# Designing a minibinder for the ATP synthase epsilon chain

The target is the ATP synthase epsilon chain of a Candidatus Saccharibacteria bacterium.

Target sequence: MKFQIITLSGVKFSEEVYEIQLPTPDGQIGIFPHHMPLVSLAVPGLIAVRKNEKDSVEQMEYFATDGGVIEILDNTVRILADEAVHAEDIHEESSKKALIAAQEAYKNAKDKVSLDKAQAMIDRQAVRLNVAKYKRRRNR

Starting binder: MTTEEILEKLREIFKLVHEAVVLIIQVKIANPDYRSNPDLAEASESIIRAYFSVKKLIRFFEKEYDKE

All structures and binding effects described here are computed, not measured.

## Around target Asp74, Asp82 and Leu8

Problem: Binder Val22 rests on target Val39, Arg35 forms a salt bridge with target Asp74, and Lys55 meets target Leu8 while pairing with Asp82. What does V22I+R35K+K55R do?

Solution: This candidate is a better predicted binder and becomes the working design, the base for further mutations. Each new residue keeps its predecessor's partners and chemical character, so contacts alone do not explain the gain.

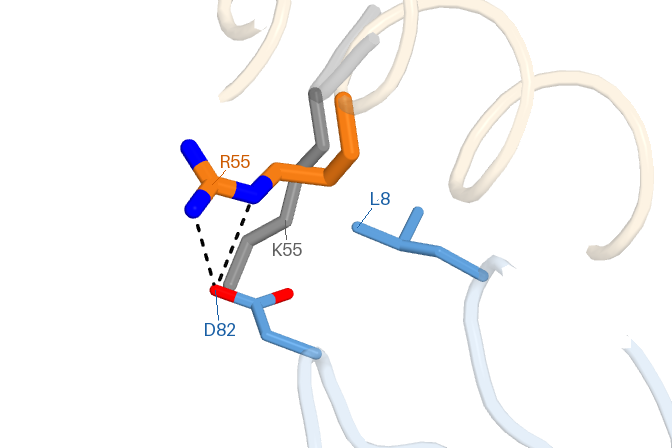
K55R beside target Leu8 and Asp82, with the old side chain gray, the new one orange and target residues blue. Only one of the repeated predictions is pictured each time, with dashes for its possible hydrogen bonds; the text counts only contacts that most of the models share.

Problem: Binder Tyr34 touches target Leu73 and hydrogen-bonds to Asp74, while Glu45 and Arg55 pair with target Arg78 and Asp82. How does Y34A+E45L+R55N fare?

Solution: Predicted binding is far weaker, and the working design stands. No reliable pose emerges, plausibly because the replacements cannot supply those salt bridges or the tyrosine's hydrogen bond.

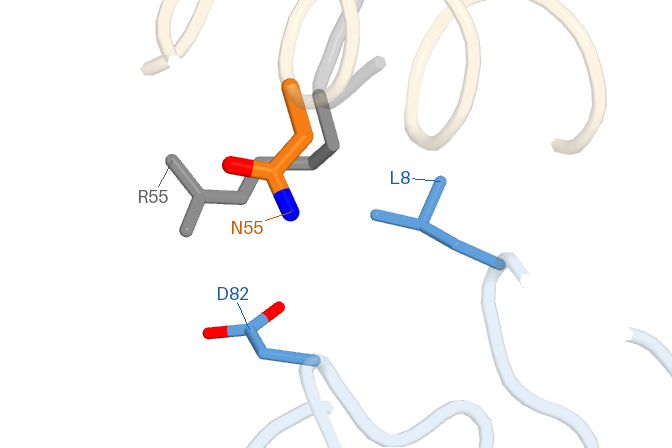
R55N with target Leu8 and Asp82.

Problem: On the binder's second helix, Phe52 covers target Ile6, Thr7, Leu8 and Leu80; Arg55 meets target Leu8 and Asp82; Lys56 touches target Leu8. What follows from F52I+R55L+K56Y?

Solution: The candidate is a poorer predicted binder and is dropped. Tyr56 keeps target Leu8, but Ile52 misses Leu80, and Leu55 touches Asp82 without a salt bridge. Shorter reach and lost charge may both contribute.

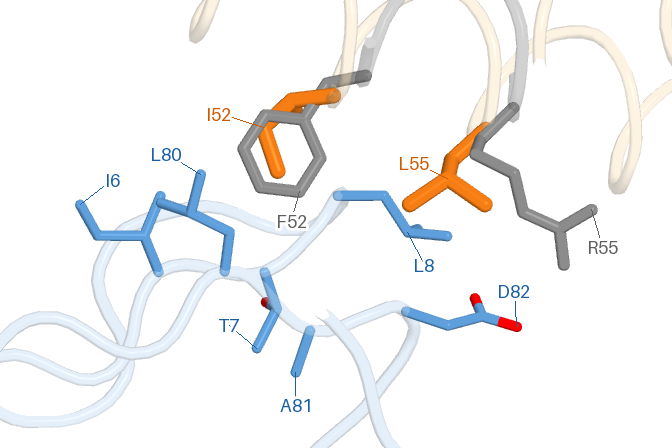
F52I and R55L near target Leu8, Leu80 and Asp82.

## The target's strand surface

Problem: In the binder's first helix, Ile22 and Ile25 share target Val39, and Ile25 also meets Glu71. Lys35, in the loop, pairs with target Asp74. What about I22F+I25A+K35R?

Solution: The predicted effect is strongly negative, so it is discarded. Arg35 keeps the bridge and Phe22 spreads onto target Ser40, Leu41 and Val69. However, Ala25 loses target Glu71, and binder Val21 leaves target Val69, suggesting that redistributing bulk unsettles the helix's fit.

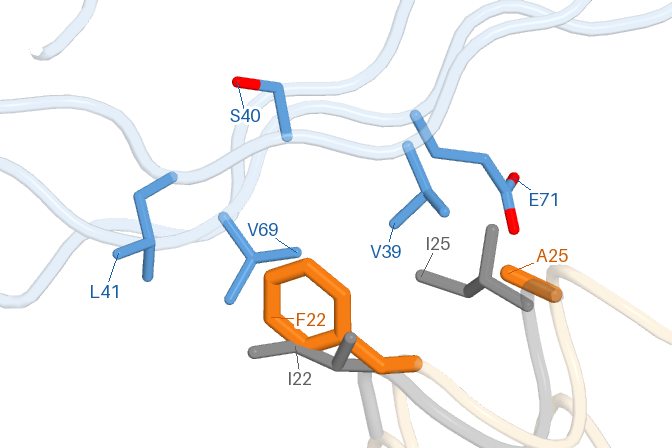
I22F and I25A against target Val39, Leu41, Val69 and Glu71.

Problem: Binder Glu4 touches target Val113 near like-charged Asp111, Phe52 covers the target's Leu8 patch, and Glu62 grazes target Lys117. Does E4Q+F52L+E62K help?

Solution: It is predicted to impair binding greatly and is not kept. Gln4 and Lys62 make no lasting contact, and Leu52 only brushes target Ile6, Thr7 and Leu8. Leucine probably fills this patch less well than an aromatic ring.

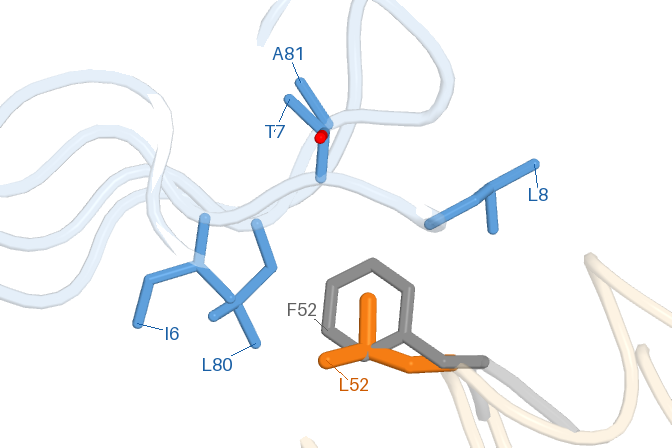
F52L facing target Ile6, Thr7, Leu8 and Leu80.

Problem: Binder Val21 touches target Val69, Ile25 meets target Val39 and Glu71, and Ile29 sits on target Pro37, Leu38 and Val39. How does V21Y+I25V+I29L compare?

Solution: It is a much poorer predicted binder and is set aside. Tyr21 adds target Leu80 and Val25 keeps its partners, but Leu29 trades target Val39 for Leu73. Shape may matter here as much as hydrophobicity.

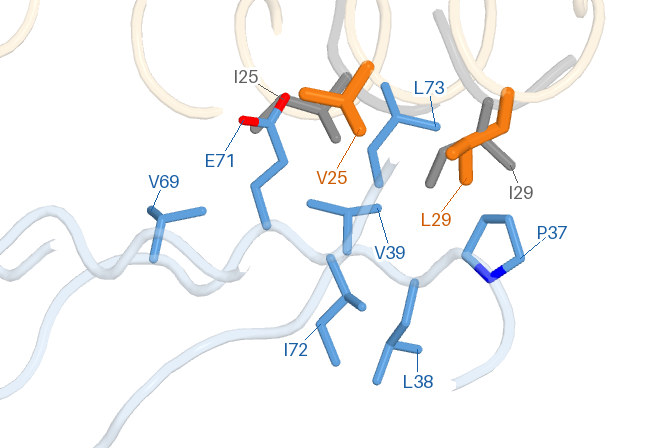
I29L and I25V along target Pro37, Val39, Glu71 and Leu73.

Problem: Binder Ile25 lies against target Val39 and Glu71, and Ile48 against target Leu80. What does I25K+I48L do?

Solution: Predicted binding is much weaker, and the working design is unchanged. The complex cannot be placed with confidence. Although lysine might pair with target Glu71, burying its charge beside Val39 could cost more.

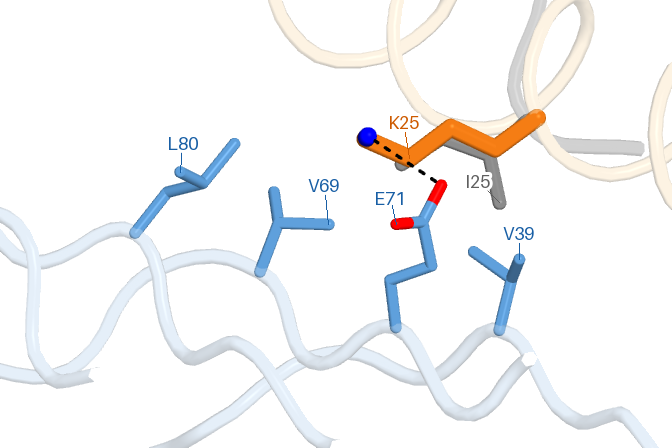
I25K near target Val39, Val69 and Glu71.

Problem: Binder Ile29 covers target Pro37 to Val39, Glu45 pairs with target Arg78, and Tyr51 skims target Gly68, Val69 and Leu80. What comes of I29P+E45I+Y51H?

Solution: This candidate is rejected, with a strongly negative predicted effect. Its pose is uncertain. Proline may distort the first helix, and isoleucine cannot form Glu45's salt bridge.

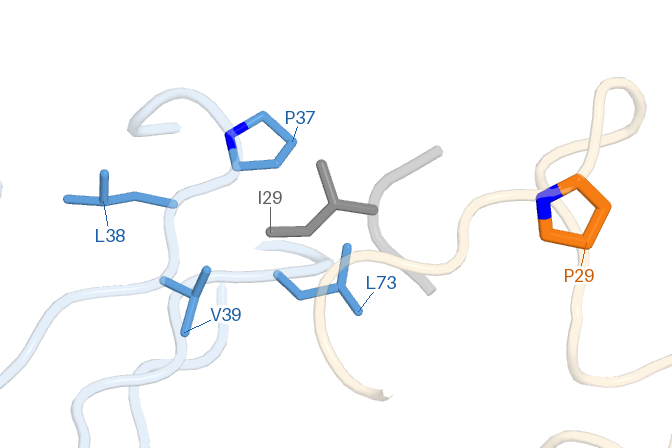
I29P overlaid on the working design's pose, by target Pro37, Leu38 and Val39.

## Charged partners around the edges

Problem: Binder Lys28 pairs with target Glu71 and touches Leu73, close to like-charged Arg78. Binder Tyr65 hydrogen-bonds to target Asp111. How does K28E+Y65V fare?

Solution: Predicted binding is far weaker, so neither mutation is kept. Glu28 now faces target Glu71 with the same charge, and Val65 has no steady partner. Attraction turning to repulsion is a likely contributor.

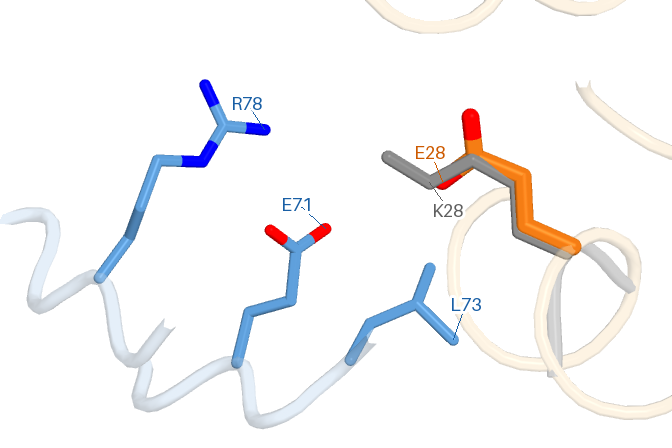
K28E among target Glu71, Leu73 and Arg78.

Problem: Binder Leu7 grazes target Val113, Ile22 rests on target Val39, and Lys35 pairs with target Asp74. What follows from L7H+I22M+K35E?

Solution: It is a much poorer predicted binder and goes no further. His7 settles on target Val113 and Met22 adds Ser40, Leu41 and Val69, but Glu35 puts negative charge beside target Asp74. Repulsion may outweigh the extra packing.

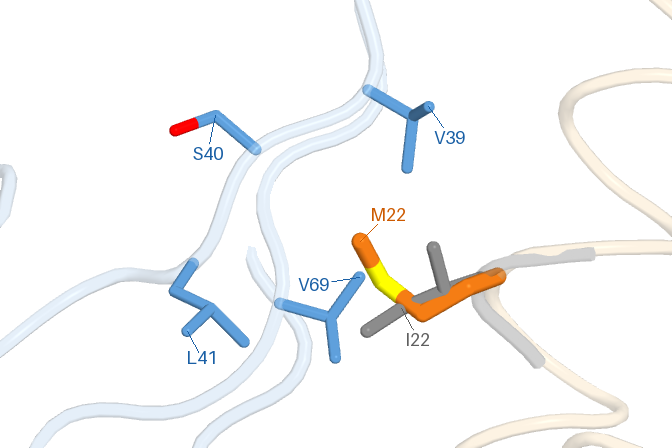
I22M beside target Val39, Ser40, Leu41 and Val69.

Problem: Binder Arg11 brushes target Val113, while Lys28 and Arg55 bridge to target Glu71 and Asp82. What about R11D+K28A+R55K?

Solution: The set is predicted to impair binding greatly and is dropped. Lys55 keeps its bridge, Asp11 has no steady contact, and Ala28 merely grazes target Leu73. Binder Tyr34 also loses its hydrogen bond. The missing bridge to target Glu71 is a plausible cause.

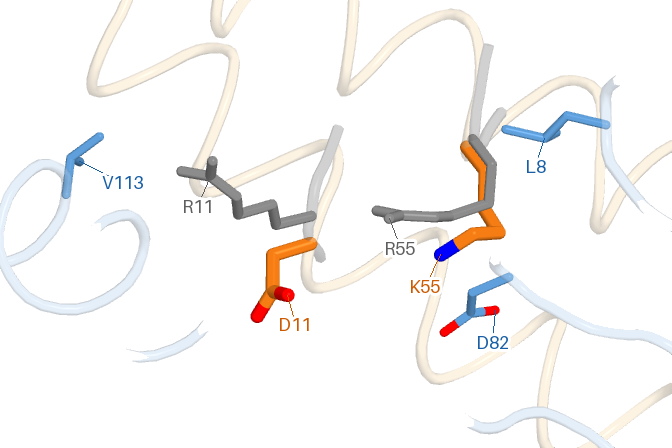
R55K and R11D with target Leu8, Asp82 and Val113.

Problem: Binder Lys35 pairs with target Asp74, and Arg55 with target Asp82 beside Leu8. What does K35V+R55F do?

Solution: The predicted effect is strongly negative; the working design stays. Val35 touches target Leu73 and Phe55 touches Leu8 and Asp82, but the salt bridges vanish, as does binder Tyr34's hydrogen bond. Nonpolar packing apparently cannot replace these polar pairings.

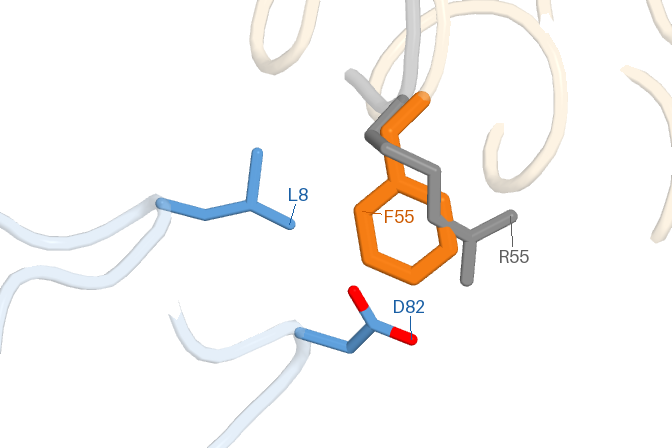
R55F next to target Leu8 and Asp82.

## The Leu80 and Val39 patches and their neighbors

Problem: Binder Ile48 and Phe52 share target Leu80, Phe52 also covers target Ile6 to Leu8, and Asp66 pairs with target Lys117. How does I48H+F52L+D66A compare?

Solution: Predicted binding is much weaker, and it is discarded. His48 still meets target Leu80, but Leu52 retains only Leu8, and Ala66 barely reaches Lys117. Thinner hydrophobic cover and the lost bridge probably share the blame.

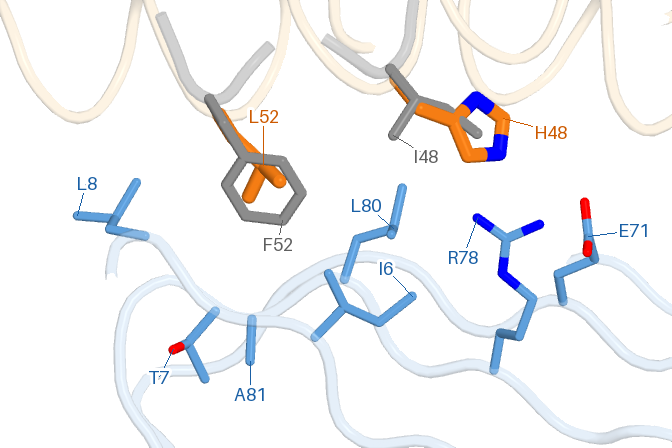
F52L and I48H near target Leu8, Arg78 and Leu80.

Problem: Binder Arg11 skims target Val113, Ile25 meets target Val39 and Glu71, and Phe52 spans the target's Leu8 patch. What comes of R11F+I25K+F52D?

Solution: The result is a far poorer predicted binder, which is not kept. No dependable pose is found, perhaps because Lys25 and Asp52 bring charges onto largely nonpolar surfaces.

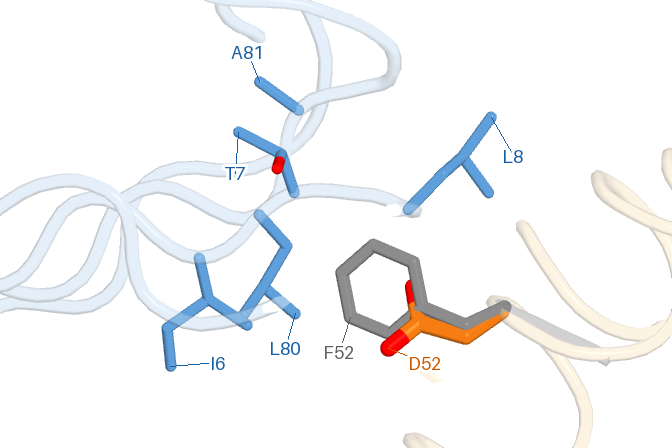
F52D overlaid on the working design's pose, by target Ile6, Leu8 and Leu80.

Problem: Binder Thr2 has no steady partner, and Ile29 sits on target Pro37, Leu38 and Val39. Does T2S+I29R help?

Solution: It is predicted to impair binding severely and is rejected. The binder's placement becomes uncertain. Since position 2 lies away from the contacts, the likelier cause is long, charged arginine on a hydrophobic patch.

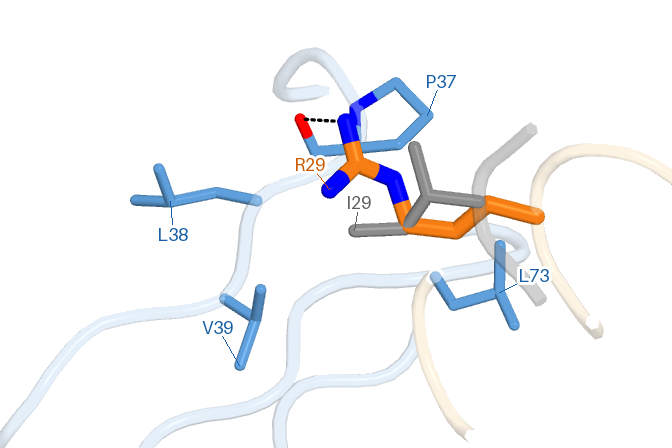
I29R facing target Pro37, Leu38 and Val39.

Problem: Binder Arg11 grazes target Val113, and His18 rests on target Val69. What does R11M+H18E do?

Solution: Predicted binding is stronger, and this becomes the working design. Met11 has no steady contact, while Glu18 shifts to target Leu41, which binder Ile22 now touches too. The helix may sit better, though neither mutation can be credited alone.

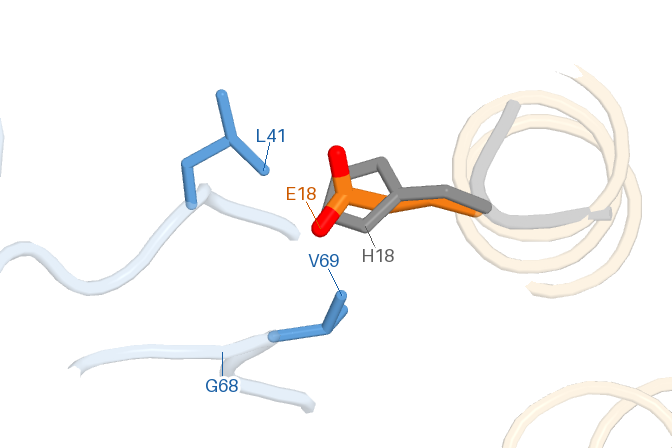
H18E near target Leu41, Gly68 and Val69.

Problem: Binder Ile29 covers target Pro37 to Val39, and Lys56 touches target Leu8. How does I29W+K56M fare?

Solution: The predicted effect is strongly negative, leaving the working design in place. No trustworthy pose results. Tryptophan is hydrophobic but may be too bulky for this spot.

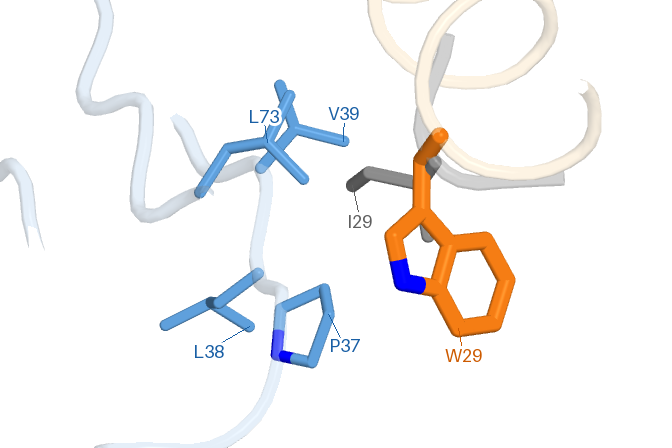
I29W against target Pro37, Leu38, Val39 and Leu73.

## What the target wants

The best design overall carries R11M+H18E+V22I+R35K+K55R and is a better predicted binder than the start, with a confidently modelled interface.

Final binder: MTTEEILEKLMEIFKLVEEAVILIIQVKIANPDYKSNPDLAEASESIIRAYFSVRKLIRFFEKEYDKE

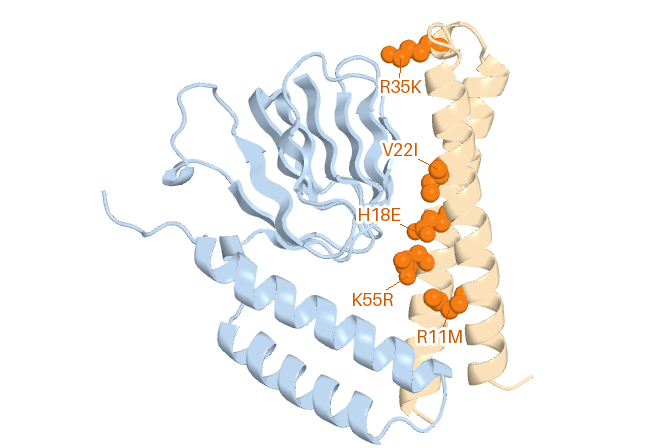
The final complex, with the target pale blue, the binder pale orange and side chains differing from the start as orange spheres.

Because mutations came in groups, preferences at single positions are inferences. The predictions favor a closely fitted hydrophobic center: binder Ile22, Ile25 and Ile29 around target Val39, Val21 on target Val69, Ile48 on target Leu80, and aromatic Phe52 across target Ile6 to Leu8 and Leu80.

Around it, they favor complementary charges: binder Lys28, Lys35 and Arg55 facing target Glu71, Asp74 and Asp82, and binder Glu45 and Asp66 facing target Arg78 and Lys117. Binder Tyr34 and Tyr65 add hydrogen bonds to target Asp74 and Asp111.

They disfavor charge at binder positions 25, 29 and 52, smaller side chains at 25 and 52, any tested replacement for Ile29, and neutralizing or reversing the salt bridges.